User: A lone tryptophan sits among the strands, helix and loops of a site on a restriction endonuclease domain-containing protein from unclassified Cyanobacteriota. What does a nanobody need to fit there?

The target is: MIPENLLNQAARWGFRYEVDKCGMTSIYSNNPDDRWKLELVSDRWILKINEIPQINFVSTEALQFLERQWLQNKTNNSGETDTE

The starting nanobody is: QVQLVETGGGLVQPGGSLRLSCTASGFTVSDRIITWYRQAPGKQRELVAVIIGFLDKANYTDSVRGRFTISRDNTKNMVYLQMNSLKPEDTAVYYCNVNFRGSWGQGTQVTVSS

Advisor: Every structure and outcome here is computed from a model of the interface, not measured. The starting design has no reliable placement on the target. Numbering runs sequentially along each chain, not by an antibody scheme.

User: What does N99→G in the nanobody's CDR3 do?

Advisor: The mutant ranks better and becomes the running best. G99 makes no lasting target contact, so contacts don't explain the gain. Losing the side chain may give the loop room or flexibility to settle.

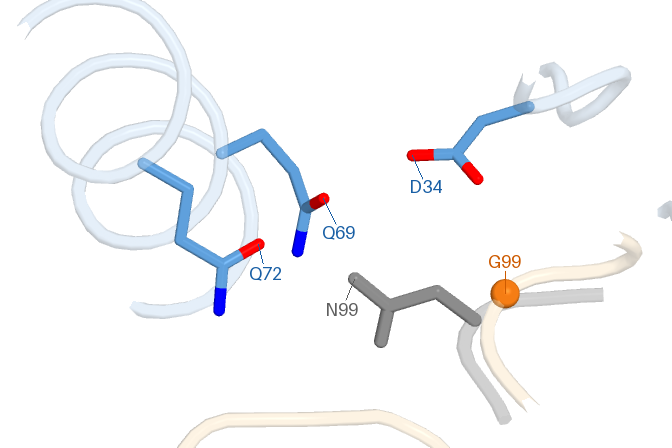
N99→G with target D34, Q69 and Q72; close-ups show old side chains in gray, new ones in orange and target residues in blue. Only one of the repeated predictions is pictured each time, with dashes for its possible hydrogen bonds; the text goes by what most predictions agree on, which may be fewer bonds.

User: And F100→M next door?

Advisor: It is predicted to be neutral, so F100 stays. Phenylalanine rests against target I49, whereas methionine meets W36, F65 and Q69 and hydrogen-bonds to R35, backbone to backbone. Broader contact brings no advantage here.

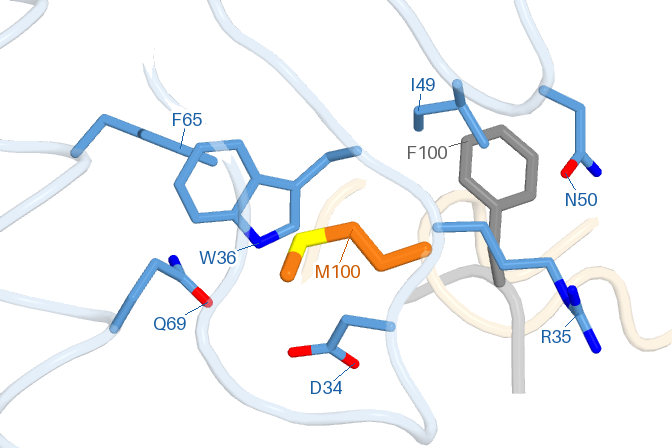
F100→M with target R35, W36, I49, F65 and Q69.

User: What about V50→I with N59→R in CDR2?

Advisor: Predicted binding is far weaker. In the running best, V50 touches target Q54, while N59 hydrogen-bonds to the Q54 backbone and leans on I55. The mutant has no convincing placement. Larger side chains may crowd this strand, though either edit could be responsible.

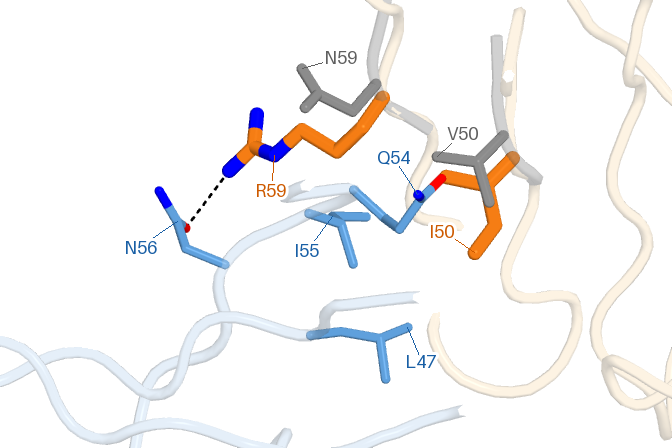
V50→I and N59→R with target Q54, I55 and N56.

User: How does T35→S in CDR1 fare with K57→Q in CDR2?

Advisor: The pair ranks far worse, with no dependable pose. T35 only grazes target Q54, but K57 contacts I55, hydrogen-bonds to the N56 backbone and forms a salt bridge with E61. Losing that positive charge is a plausible cause, though it isn't isolated.

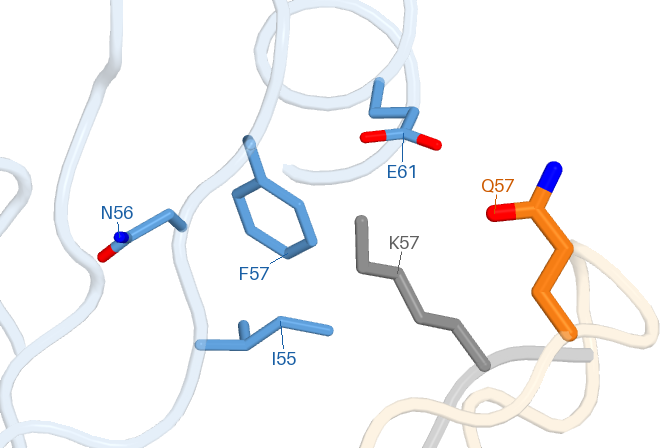
K57→Q with target I55, N56, F57 and E61.

User: What happens with R101→K in CDR3?

Advisor: It ranks about the same and isn't kept. Arginine has no persistent target contact, while lysine forms a salt bridge with target D34. Such a pairing may be worth little on a loop where water competes.

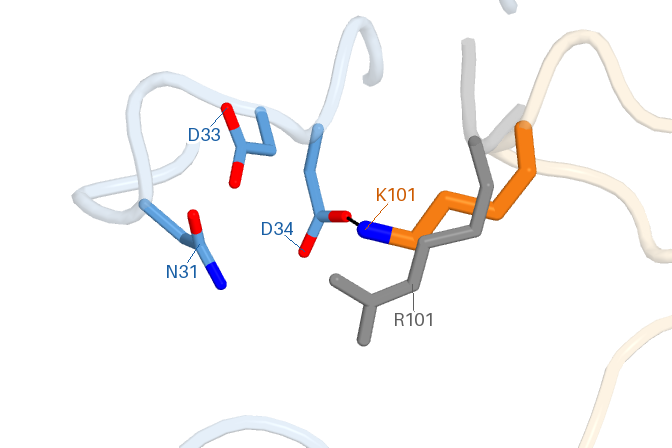
R101→K with target N31, D33 and D34.

User: And D31→E in CDR1 with L55→W in CDR2?

Advisor: This mutant underperforms in silico and cannot be placed reliably. D31 pairs with target R68, and its backbone hydrogen-bonds to Q72; L55 nestles against target F57, E61 and Q64. The longer acid, the bulky indole or both may disturb that fit.

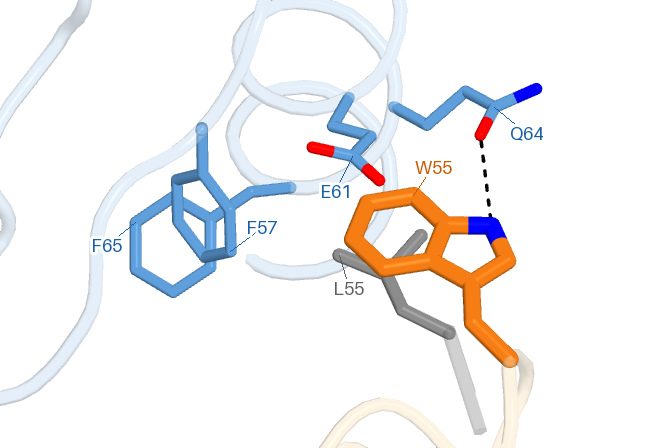
L55→W with target F57, E61, Q64 and F65.

User: What of T35→Y together with CDR2's F54→L?

Advisor: It is predicted to bind far worse, and no trustworthy pose emerges. Tyrosine may be too large where T35 brushes target Q54, and leucine removes the ring that lies against target F65 and R68. The effects can't be separated.

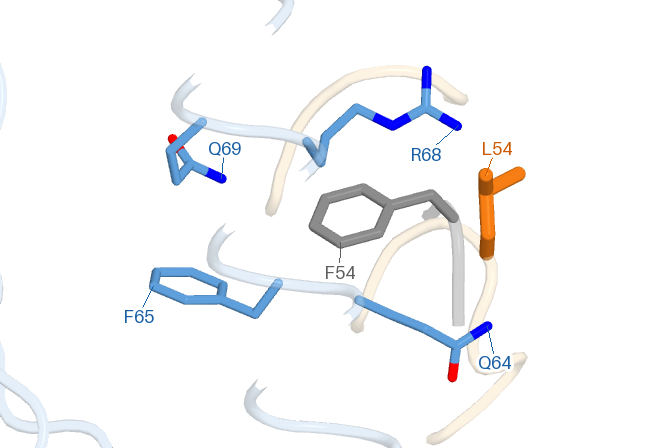
F54→L, laid onto the earlier design's pose, with target F65 and R68.

User: How about L55→F alone?

Advisor: The edit is predicted to be deleterious. Phenylalanine meets the same target residues as leucine, F57, E61 and Q64, so the contacts offer no explanation. The spot may prefer a smaller aliphatic shape, which would also fit the tryptophan mutant.

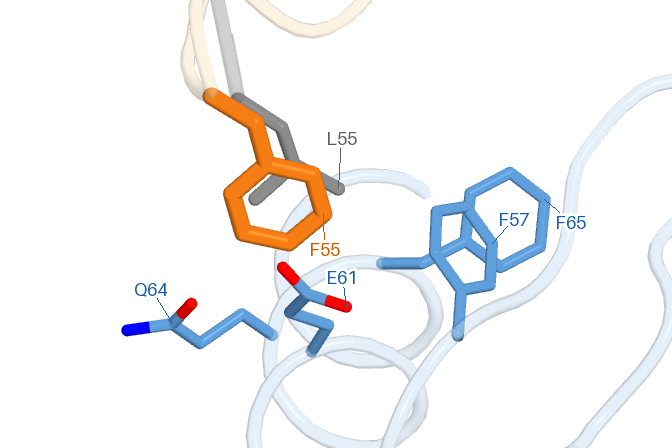
L55→F with target F57, E61, Q64 and F65.

User: What do T35→N and F54→Y do together?

Advisor: They outperform the running best in silico, and both carry forward. N35 hydrogen-bonds to target Q54, which threonine hardly reaches, while Y54 preserves the ring contact with target F65 and R68. The amide's extra reach may help, but neither edit can take sole credit.

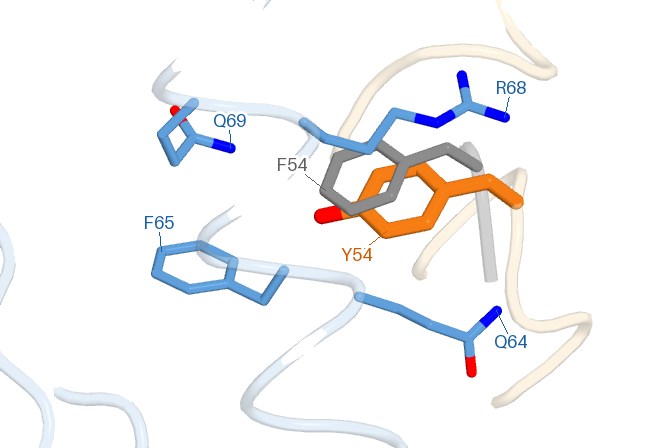
F54→Y with target Q64, F65, R68 and Q69.

User: And F100→M on this background?

Advisor: Predicted binding is essentially unchanged, so F100 remains. Phenylalanine now touches target W36, I49, F65, Q69 and E84, with a backbone hydrogen bond to R35. Methionine retains W36, I49 and F65, suggesting that either side chain covers this hydrophobic patch adequately.

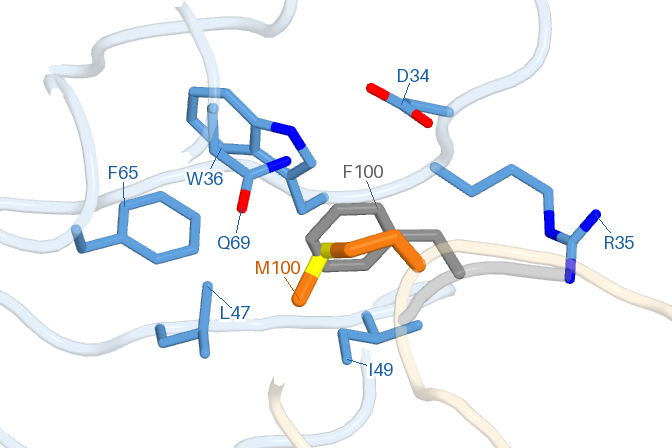
F100→M with target R35, W36, I49 and F65.

User: What if F100→M comes with G102→L, also in CDR3?

Advisor: The mutant is predicted to bind better and becomes the running best. M100 keeps the hydrophobic patch and touches target D34. Where G102 skims target R35, L102 settles against N50. Since F100→M alone is neutral, leucine probably supplies the gain by adding contact surface, though it may need methionine alongside.

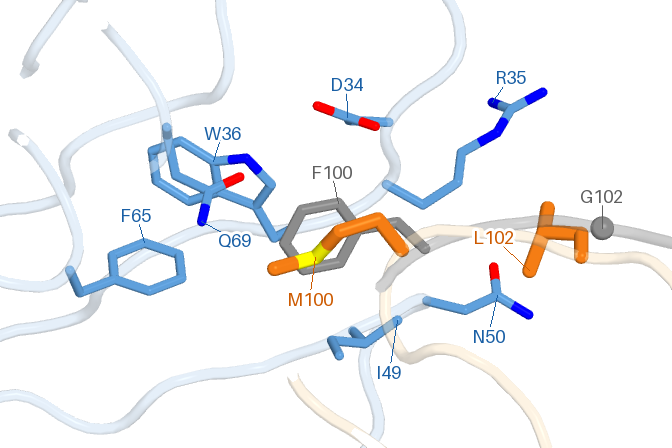
F100→M and G102→L with target D34, W36, I49, N50 and F65.

User: How does R32→Q in CDR1 do?

Advisor: It ranks worse. Both side chains only graze target Q72, leaving no local explanation. Elsewhere, binder Y37 and L102 gain contact with target I52 and I49 respectively, but binder D31 loses its hydrogen bond to Q72 and Y54 leaves target F65. The cost may come from that shift.

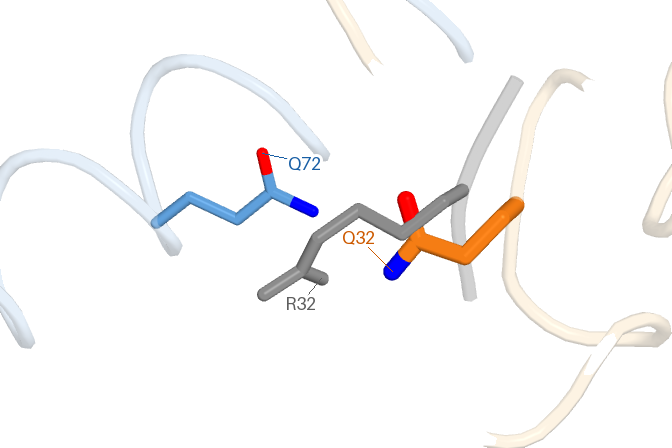
R32→Q with target Q72.

User: What about V50→N with N59→S?

Advisor: The pair underperforms badly in silico, leaving no credible pose. Asparagine makes position 50 polar where valine rests on target Q54, and serine may be too short for N59's bond to that residue's backbone. Either could matter.

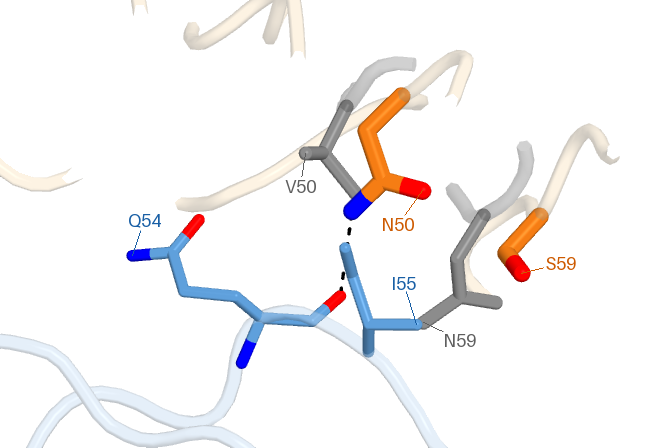
V50→N and N59→S with target Q54 and I55.

User: And I33→V in CDR1?

Advisor: Predicted binding is stronger, and V33 joins the running best. Both residues sit against target F65, so the contacts don't reveal why. Valine may keep the hydrophobic contact with less crowding.

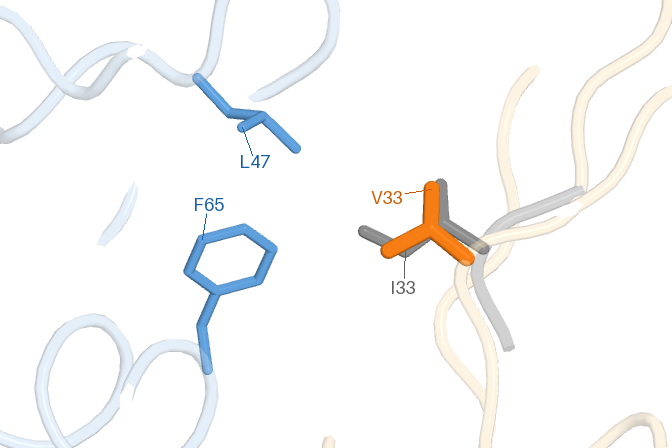
I33→V with target L47 and F65.

User: What does D31→W do?

Advisor: It is predicted to bind worse. Tryptophan spreads over target R68, D82, T83 and E84, while binder Y54 gains target Q64 and binder R101 forms a salt bridge with D33. These additions apparently fail to repay the loss of aspartate's salt bridge to R68 and backbone bond to Q72.

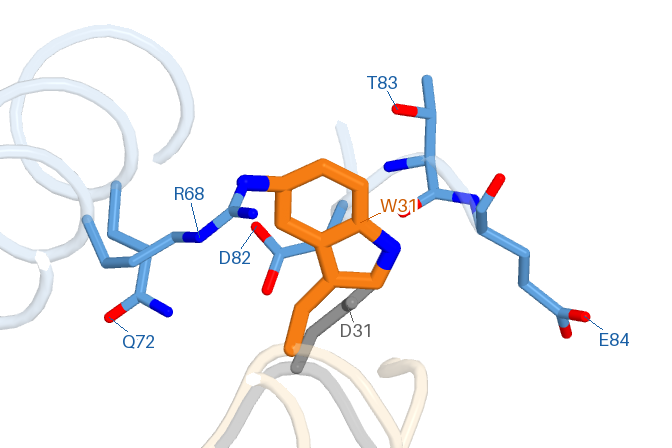
D31→W with target R68, Q72, D82, T83 and E84.

User: What about the reversal G99→N?

Advisor: That ranks worse. Glycine lightly brushes target I49, and asparagine holds no stable contact. Binder Y54 gains target Q64, but M100 loses its backbone hydrogen bond with target R35, suggesting that glycine helps position its neighbour.

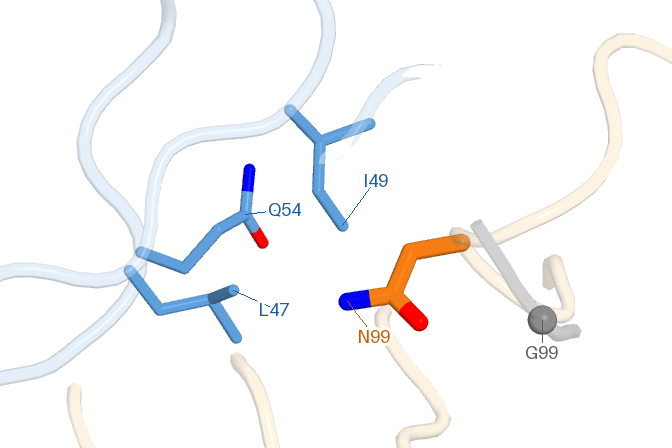
G99→N with target L47, I49 and Q54.

User: How does G53→V in CDR2 fare with R101→K?

Advisor: The combination is predicted to be neutral and isn't adopted. Neither residue at 53 engages the target consistently. R101 lies against target D33, whereas lysine just skims D33 and D34. Both positions seem to tolerate these edits.

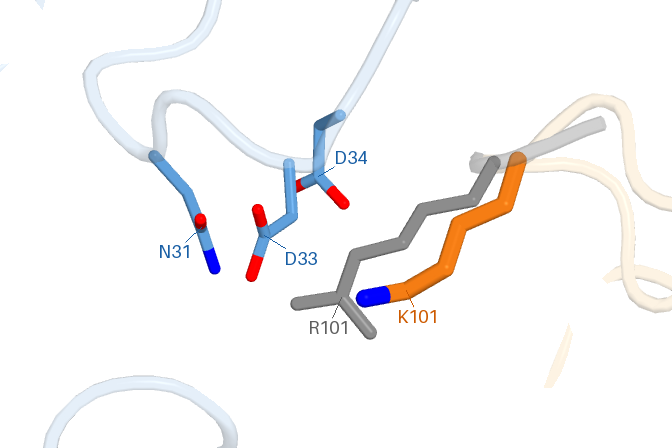
R101→K with target N31, D33 and D34.

User: And G99→N with L102→G?

Advisor: Predicted binding is weaker. N99 now rests against target I49, but position 102 trades target I49 and N50 for a faint touch of D33. M100 again loses its backbone bond with target R35. Because G99→N ranks worse alone, the cost of removing leucine is unclear.

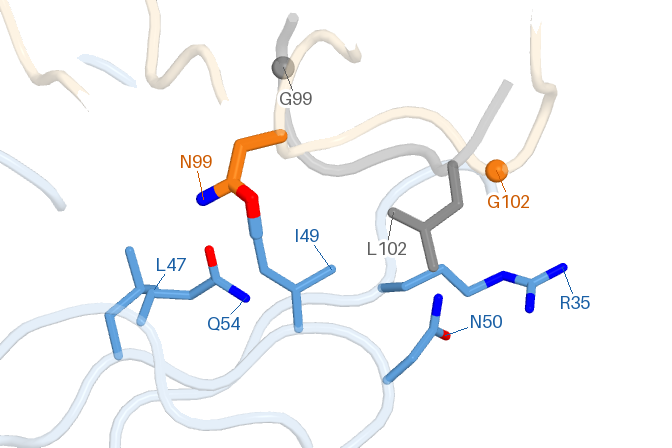
G99→N and L102→G with target R35, I49 and N50.

User: Which design is best overall?

Advisor: The one carrying I33→V, T35→N, F54→Y, N99→G, F100→M and G102→L. It ranks far better than the start, and its interface is predicted with moderate confidence.

Its sequence is: QVQLVETGGGLVQPGGSLRLSCTASGFTVSDRVINWYRQAPGKQRELVAVIIGYLDKANYTDSVRGRFTISRDNTKNMVYLQMNSLKPEDTAVYYCNVGMRLSWGQGTQVTVSS

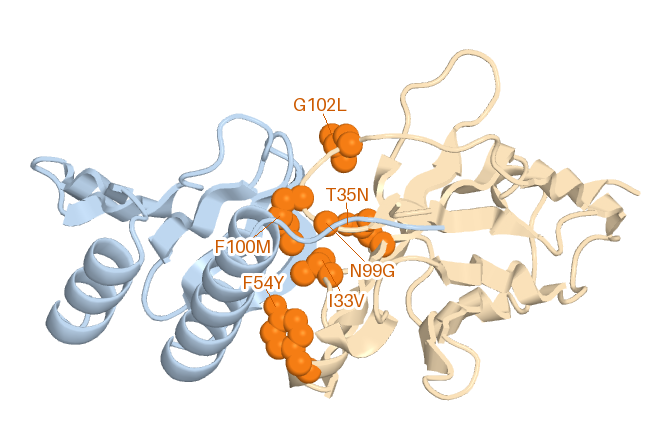
The final complex, with the target pale blue, the binder pale orange and side chains that differ from the start as orange spheres.

User: So what does this target want from a binder?

Advisor: Along the target's helix, the predictions favor compact hydrophobic residues at binder positions 33 and 55 and an aromatic ring at 54. Complementary charges flank them: binder D31 for target R68, and binder K57 for target E61.

On the strand around target Q54, they favor a small hydrophobic V50 and hydrogen bonds from binder N35, Y37 and N59, although that evidence comes from paired edits and modelled contacts. In CDR3, they favor glycine at 99, a hydrophobic residue at 100 for target W36, I49 and F65, and leucine at 102 beside target I49 and N50.

They argue against aromatic bulk at binder 31 or 55, glutamine at 32 and asparagine at 99, and suggest caution in replacing V50, K57 or N59. Extra contact alone is not enough: the predictions favor fitted shapes that preserve the charge pairs with the helix and the backbone hydrogen bonds.